# Mutating a minibinder against a Pseudomonas DUF4365 protein

The chemical problem at this site is that greasy and charged groups sit side by side. A target helix displays phenylalanines and a methionine, bordered by arginines and acidic residues, so a binder has to cover nonpolar surface while accommodating both kinds of charge.

The target is a DUF4365 domain-containing protein from Pseudomonas, and the binder is a 63-residue minibinder. All structures and binding changes described here are computed predictions, not laboratory measurements.

Target sequence: MSDVTGARGEFSVGFSMMRDVNGKPLFFVRHLGEKANLLDFMVNLLDGDEQETGEFFMIQVKSTKAAKSTGSIPARFKAAEVSAAHSRKVPVYLVAVDDAPGRNREILFIAIDKNRHAGVSLVPRLHDLNCDVTLESLRDEVRAHHASKLDNFVSKFGVDK

Starting binder: SRSRRSRYFRLVMRYVRRNLGFDEDLFDAFFAFYLKARDRDFDSPEEMLEEFLKFLKAYRRRR

Backbone model:
Amino acid sequence: MSDVTGARGEFSVGFSMMRDVNGKPLFFVRHLGEKANLLDFMVNLLDGDEQETGEFFMIQVKSTKAAKSTGSIPARFKAAEVSAAHSRKVPVYLVAVDDAPGRNREILFIAIDKNRHAGVSLVPRLHDLNCDVTLESLRDEVRAHHASKLDNFVSKFGVDK
Amino acid sequence: SRSRRSRYFRLVMRYVRRNLGFDEDLFDAFFAFYLKARDRDFDSPEEMLEEFLKFLKAYRRRR
């Protein structure tokens, strides 16, 4: 069983997302429970006093040590899980961790927003949680979604490569 | 409890990243510590941090 690879992937996502960006943290990551290994974290936004605001999103983490250095990373998210993500009314993202030995770990993601209907098998190397600008943009779109009070989630990370 | 343990790990992780810097050796050490300590109960995040710092010192000597 690949529990160590999965655990390392989840750990790396938390380690990356809770870093300071421009001197302050943006997120606090909460693991949902051991039985929910596939849908893994609730992530809260932090305010200027580092307090959770209640504006949250959810992520599922897939990790691999066997991805090639180029091309998209395998990460499966079934069509039924896409449908379930739409019903949650909060943003949901799929995170693919490239933890292959001999290179820097990349933590790539896409949104499972209202415009996606089919399952996912591959995550492109377009959006990396290690990138500060990307992390700030993620924070901003989650905040905007909660402020809109709309059920439908639309993301800049859920469309064409 | 499991929820409390998970919260303590997240608080310690934030402290480590903020105060000890980003370093692949530190990441590997902290992950190794996490695997050994995830089933332990700690009385506080400070106790967990103290145990991690002891572990880290030993970890670096082996390398």
């Amino acid at each position: 069983m690949s529990d160590v690879t999965g655990a390392r992937g989840e750990f790396s996502v938390g380690f990356s997302m809770m870093r300071d960006v421009n001197g302050k943290p943006l997120f606090f990551v909460r693991h949902l429970g051991e039985k929910a290994n596939l849908l893994d974290f609730m992530v809260n936004l932090l305010d200027g006093d580092e307090q959770e605001t209640g504006e949250f999103f959810m992520i599922q983490v897939k990790s691999t040590k066997a991805a090639k250095s180029t091309g998209s990373i395998p990460a499966r998210f079934k069509a039924a899980e896409v449908s379930a993500a739409h019903s949650r009314k909060v943003p949901v993202y799929l995170v693919a961790v490239d933890d292959a030995p001999g290179r820097n770990r990349e933590i790539l993601f896409i949104a499972i927003d209202k415009n996606r209907h089919a399952g996912v098998s591959l995550v492109p190397r377009l959006h990396d949680l290690n990138c500060d600008v990307t992390l700030e943009s993620l924070r901003d779109e989650v905040r905007a979604h909660h402020a809109s009070k709309l059920d439908n989630f639309v993301s800049k990370f859920g469309v064409d490569k | 409890s499991r929820s409390r343990r998970s919260r303590y790990f997240r608080l310690v992780m934030r402290y480590v990243r903020r105060n000890l810097g980003f370093d692949e050796d530190l990441f590997d050490a902290f992950f190794a510590f996490y695997l050994k300590a995830r089933d332990r109960d700690f009385d506080s995040p400070e106790e967990m941090l103290e145990e991690f710092l002891k572990f880290l010192k030993a970890y670096r000597r082996r390398r």

Binder helices 1 and 2 both meet target F11 and F15. Each round mutates the incumbent, meaning the best design so far. Residues belong to the binder unless identified as the target's.

## Round 1: F31W

F31, on helix 2, rests against target V4, A7, R8 and F11. Variant F31W is predicted to behave as a compromised binder. No reliable bound structure emerges, so it is only a guess that the larger indole fits awkwardly in this background. The starting design stays.

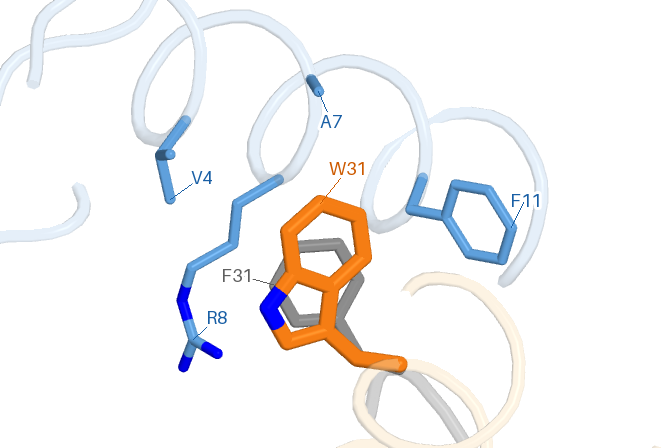
F31W beside target V4, A7, R8 and F11, with the old side chain gray, the new one orange and target residues blue. In every panel, a dashed line is a polar contact in that particular model; the discussion ignores those that don't recur across predictions.

## Round 2: E24K

E24, on helix 2, forms salt bridges with target R8 and R105. With E24K, this binder is expected to grip the target far worse, and the mutation is dropped. Its placement is uncertain, but reversing the charge plausibly turns attraction to those arginines into repulsion.

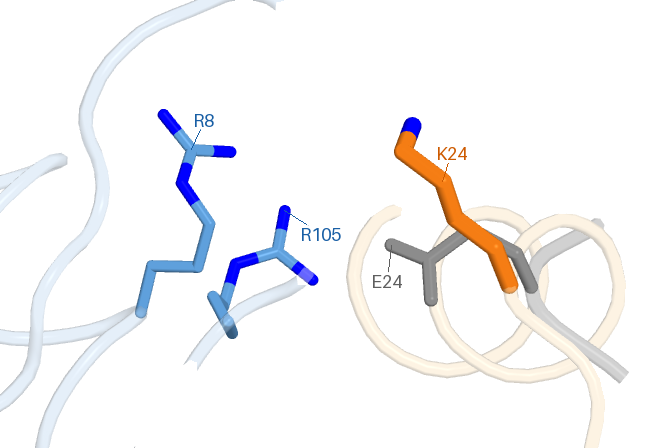
E24K with target R8 and R105.

## Round 3: M13F

M13, on helix 1, lies across target F11, G14, F15 and M18. Carrying M13F, the binder is impaired in predicted binding relative to the incumbent, which stays. The new contacts are unresolved. A flexible methionine can adapt to the surface over a glycine, whereas a rigid ring may hold the helices apart.

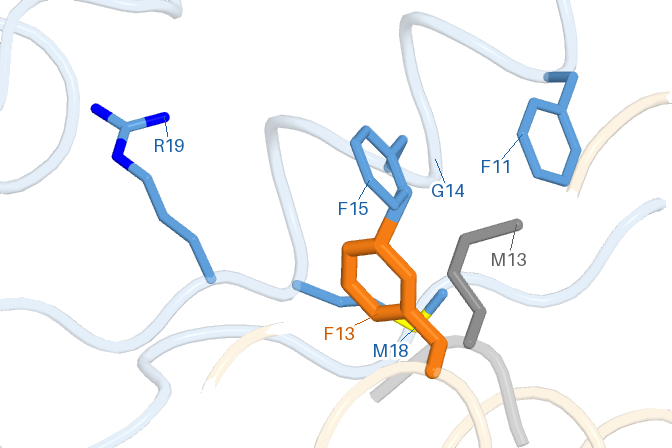
M13F among target F11, G14, F15, M18 and R19.

## Round 4: R2H, F22V and Y34V

Loop residue R2 pairs with target E34, loop residue F22 touches target F15, and Y34 on helix 2 meets target F11. When modeled, this combination appears to impair binding and is set aside. There is no dependable geometry, though replacing aromatics with short valines could uncover the target's phenylalanines. No one mutation can be blamed.

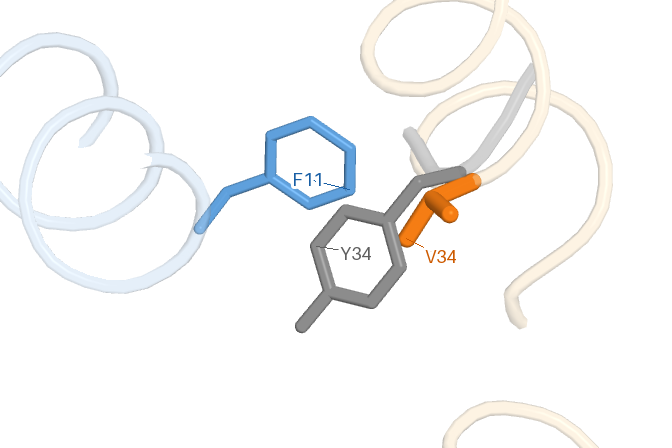
Y34V next to target F11.

## Round 5: R17Y, F27A and F31W

R17, on helix 1, contacts target F15 and R19. On helix 2, F27 nestles among target R8, F11, S12, F15 and R105, while F31 covers target V4, A7, R8 and F11. A quick read of the prediction: this set seems to hurt binding badly, so it is discarded. Its position is unresolved. Removing the central F27 ring could leave a cavity, but the other mutations confound that reading.

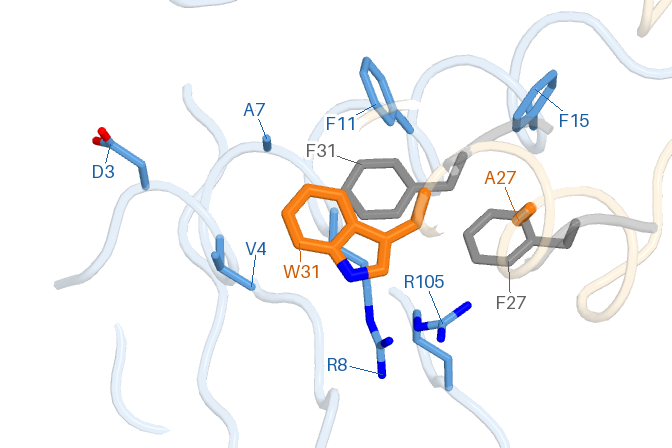
F31W and F27A with target D3, V4, A7, R8, F11, F15 and R105.

## Round 6: F31Y

This adds a hydroxyl to the ring facing target V4, A7, R8 and F11. The F31Y variant probably binds worse, going by the prediction. Y31 gains a hydrogen bond to the backbone of target R8 and keeps the other contacts except target V4. That bond may not repay the lost packing and the cost of stripping water from the hydroxyl. The incumbent keeps F31.

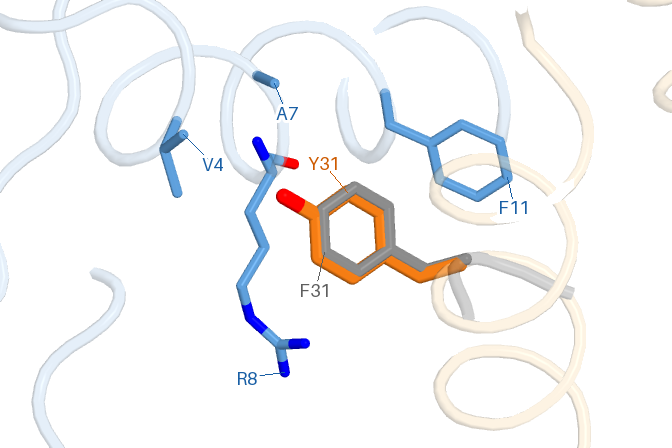
F31Y against target V4, A7, R8 and F11.

## Round 7: R2A, F27L and Y34G

R2 bridges to target E34, F27 sits among target R8, F11, S12, F15 and R105, and Y34 touches target F11. This variant behaves computationally as a severely compromised binder and is dropped. No trustworthy complex results. Reduced aromatic coverage is one possible cause, and glycine could also loosen helix 2.

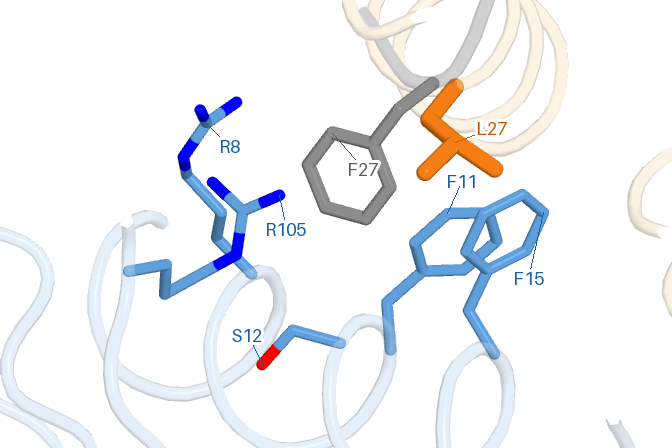
F27L laid onto the earlier design's pose, with target R8, F11, S12, F15 and R105.

## Round 8: R18H, E24K and F31G

R18, on helix 1, pairs with target D20 and E50, and E24 with target R8 and R105. F31 covers target V4, A7, R8 and F11. With these mutations, the binder is predicted to grip worse, leaving the incumbent in place. Disrupted charge pairing and a missing ring are plausible causes. Without a settled structure, it is unclear why the penalty is smaller than for E24K alone.

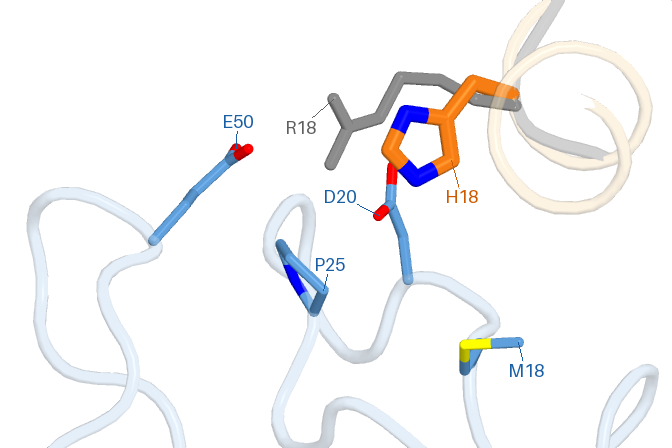
R18H laid onto the earlier design's pose, with target M18, D20, P25 and E50.

## Round 9: R17V

R17 leans on target F15 and R19, its positive charge close to that of the target arginine. Carrying R17V, the binder is greatly improved in predicted binding and becomes the incumbent.

V17 retains both neighbors and adds target M18. The likely explanation is that valine removes repulsion while supplying a compact nonpolar surface. Nearby, V16 now reaches target F15, R18 reaches target P25, and F22 reaches target S16. Farther off, R7 is no longer near the like charge of target R30, although R2 loses its salt bridge to target E34 and R10 leaves target F28.

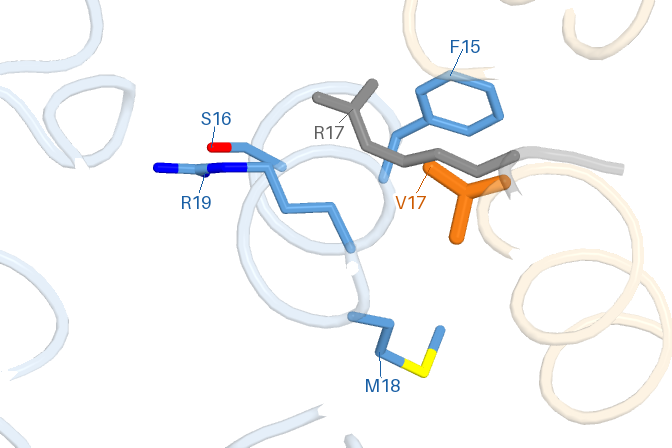
R17V with target F15, S16, M18 and R19.

## Round 10: V17I

V17 touches target F15, M18 and R19, and isoleucine lengthens it by one carbon. What is modeled here appears to impair binding, so valine stays. I17 keeps the same partners, but R14 loses target M18, while V16 and L26 lose target F15. The extra bulk may nudge the surrounding surfaces apart.

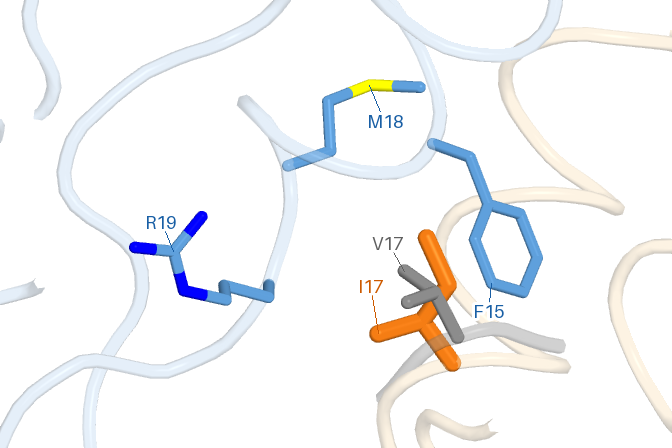
V17I beside target F15, M18 and R19.

## Round 11: R18I, F22L and F31M

R18 pairs with target D20 and E50 and touches target P25. F22 meets target F15, S16 and R19, and F31 meets target V4, A7, R8 and F11. In brief, the computed result is that this set seems to hurt binding greatly, and it is rejected. The arrangement is uncertain, but isoleucine cannot form salt bridges, and losing both rings may compound the damage.

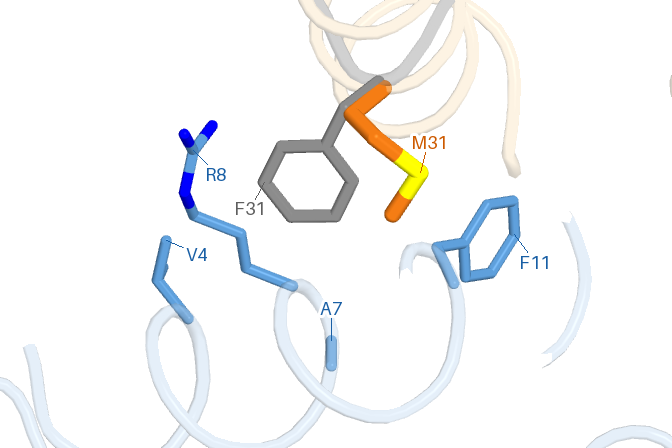
F31M laid onto the earlier design's pose, with target V4, A7, R8 and F11.

## Round 12: F30H

F30, on helix 2, sits against target F11. The F30H variant probably binds far worse, according to the calculation, so F30 remains. H30 still touches target F11, while V16 loses target F15. Those contacts hardly explain so large a drop. Perhaps a polar imidazole is costly to bury here, or supports the binder's own core less well.

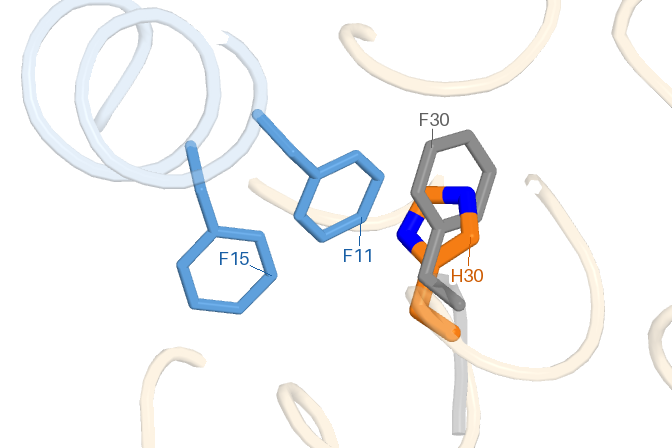
F30H with target F11 and F15.

## Round 13: R10D, V16Y and D28Y

On helix 1, R10 hydrogen-bonds to the backbone of target V29 and R30 and lies along target R30, H31 and L32, while V16 touches target F15. D28, on helix 2, pairs with target R8. This variant is predicted to behave as a heavily compromised binder and is discarded. No convincing placement emerges. Aspartate lacks arginine's reach and hydrogen-bond donors, and either tyrosine might crowd its neighbors, but these effects cannot be separated.

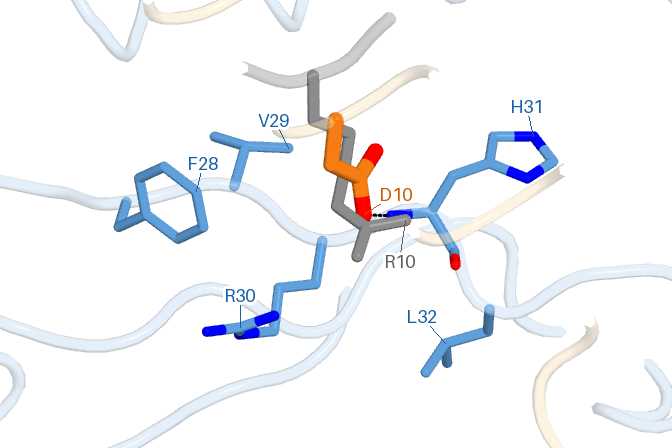
R10D alongside target F28, V29, R30, H31 and L32.

## Round 14: S6M

S6, on helix 1, only grazes target L32 and E34. With S6M, this binder is expected to grip better, and it becomes the incumbent, with R17V retained.

M6 reaches target F11, suggesting that a longer nonpolar side chain buries surface that serine cannot. E24 also gains contact with target N104 and a hydrogen bond to the backbone of target R105. D28 adds a salt bridge to that same arginine, while V16 loses target F15.

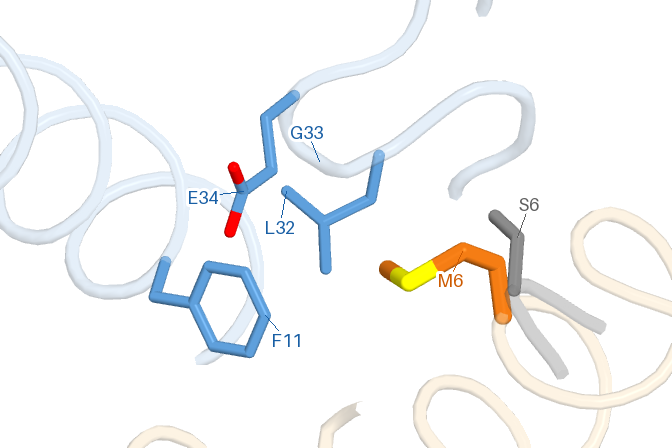
S6M with target F11, L32, G33 and E34.

## Round 15: R2V, E24S and D28N

R2 just brushes target E34. E24 contacts target N104 and the backbone of target R105, and D28 pairs with target R8 and R105. Carrying these mutations, the binder is essentially unchanged in predicted binding, so the incumbent stays.

V2 has no persistent partner, S24 skims target N104, N28 skims target R105, and M13 loses target M18. The acids may contribute little net benefit, as often happens when water competes for charged groups. Neutralizing them is a different proposition from placing lysine beside the target's arginines.

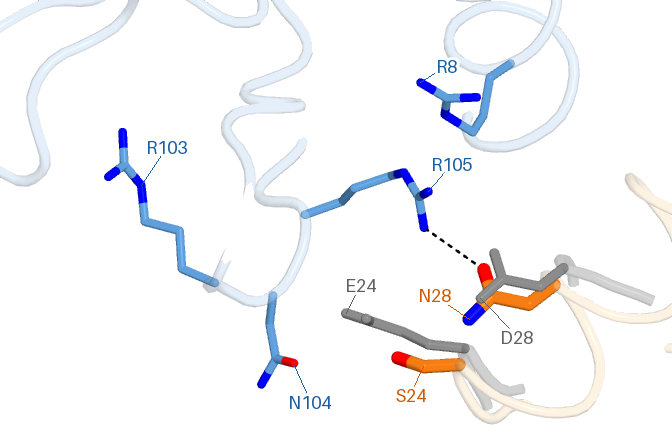
E24S and D28N near target R8, R103, N104 and R105.

## Round 16: R10Y, M13L and F31W

R10 now lies against target R30 and L32. M13 covers target F11, G14, F15, M18 and L32, and F31 meets target V4, A7, R8 and F11. Modeled together, these mutations appear to enhance binding, and all are carried forward.

Y10 hydrogen-bonds to the backbone of target F11 and fits against target F11, H31 and F41. L13 keeps target F11, G14 and F15, and W31 retains its predecessor's partners. Elsewhere, M6 gains target H31, F9 gains target F11 and Y34 gains target A7. L11 leaves target F28, and E24 loses target N104 and its backbone hydrogen bond.

The aromatic cluster around Y10 is an appealing explanation, but no variant isolates it. Since F31W alone lowers predicted binding in the starting design, tryptophan may either suit this new setting or be a cost that its companions outweigh.

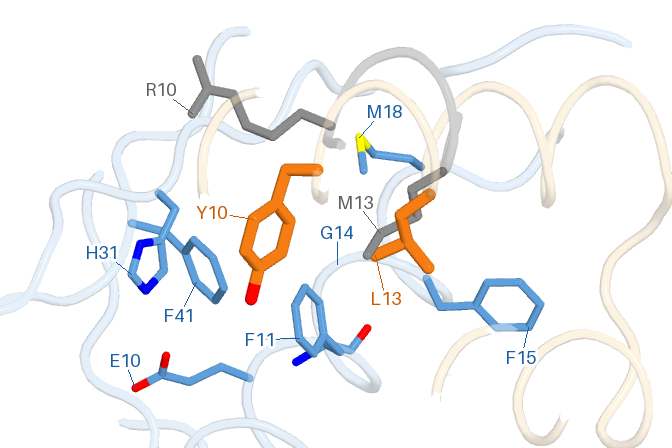
R10Y and M13L with target E10, F11, G14, F15, M18, H31 and F41.

## The resulting design: S6M, R10Y, M13L, V17 and W31

The round 16 variant, combining S6M, R10Y, M13L, R17V and F31W, is the overall best. It is predicted to bind far better than the start, with a confidently modeled interface.

Final binder: SRSRRMRYFYLVLRYVVRNLGFDEDLFDAFWAFYLKARDRDFDSPEEMLEEFLKFLKAYRRRR

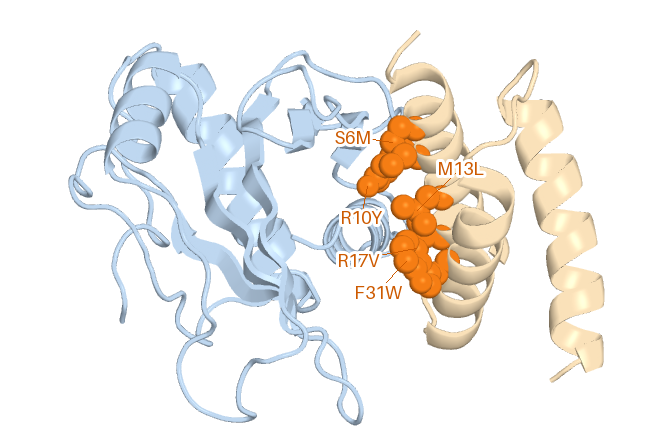
The whole final complex, with the target pale blue, the binder pale orange and side chains that differ from the start as orange spheres.

## What this target wants

The predictions favor nonpolar coverage of target F11 and F15 from both helices. Helix 1 supplies a long, flexible M6, aromatic F9 and Y10, and aliphatic L13 and V17. Loop residue F22 and helix 2 residues F27, F30, W31 and Y34 complete the enclosure. Single mutations best support methionine at 6, valine at 17 and phenylalanine at 30, while the evidence for rings at 22, 27 and 34 comes from combinations.

At the edges, the favored designs keep R18 beside target D20 and E50. Positions 24 and 28 appear to accept either acidic or neutral polar side chains.

The predictions argue against positive charge at 17 or 24, histidine at 30 and stripping rings from helix 2. Extra bulk also needs care: phenylalanine at 13, isoleucine at 17 and tyrosine at 31 all weaken computed binding, and tryptophan at 31 appears in an improved design only alongside other mutations.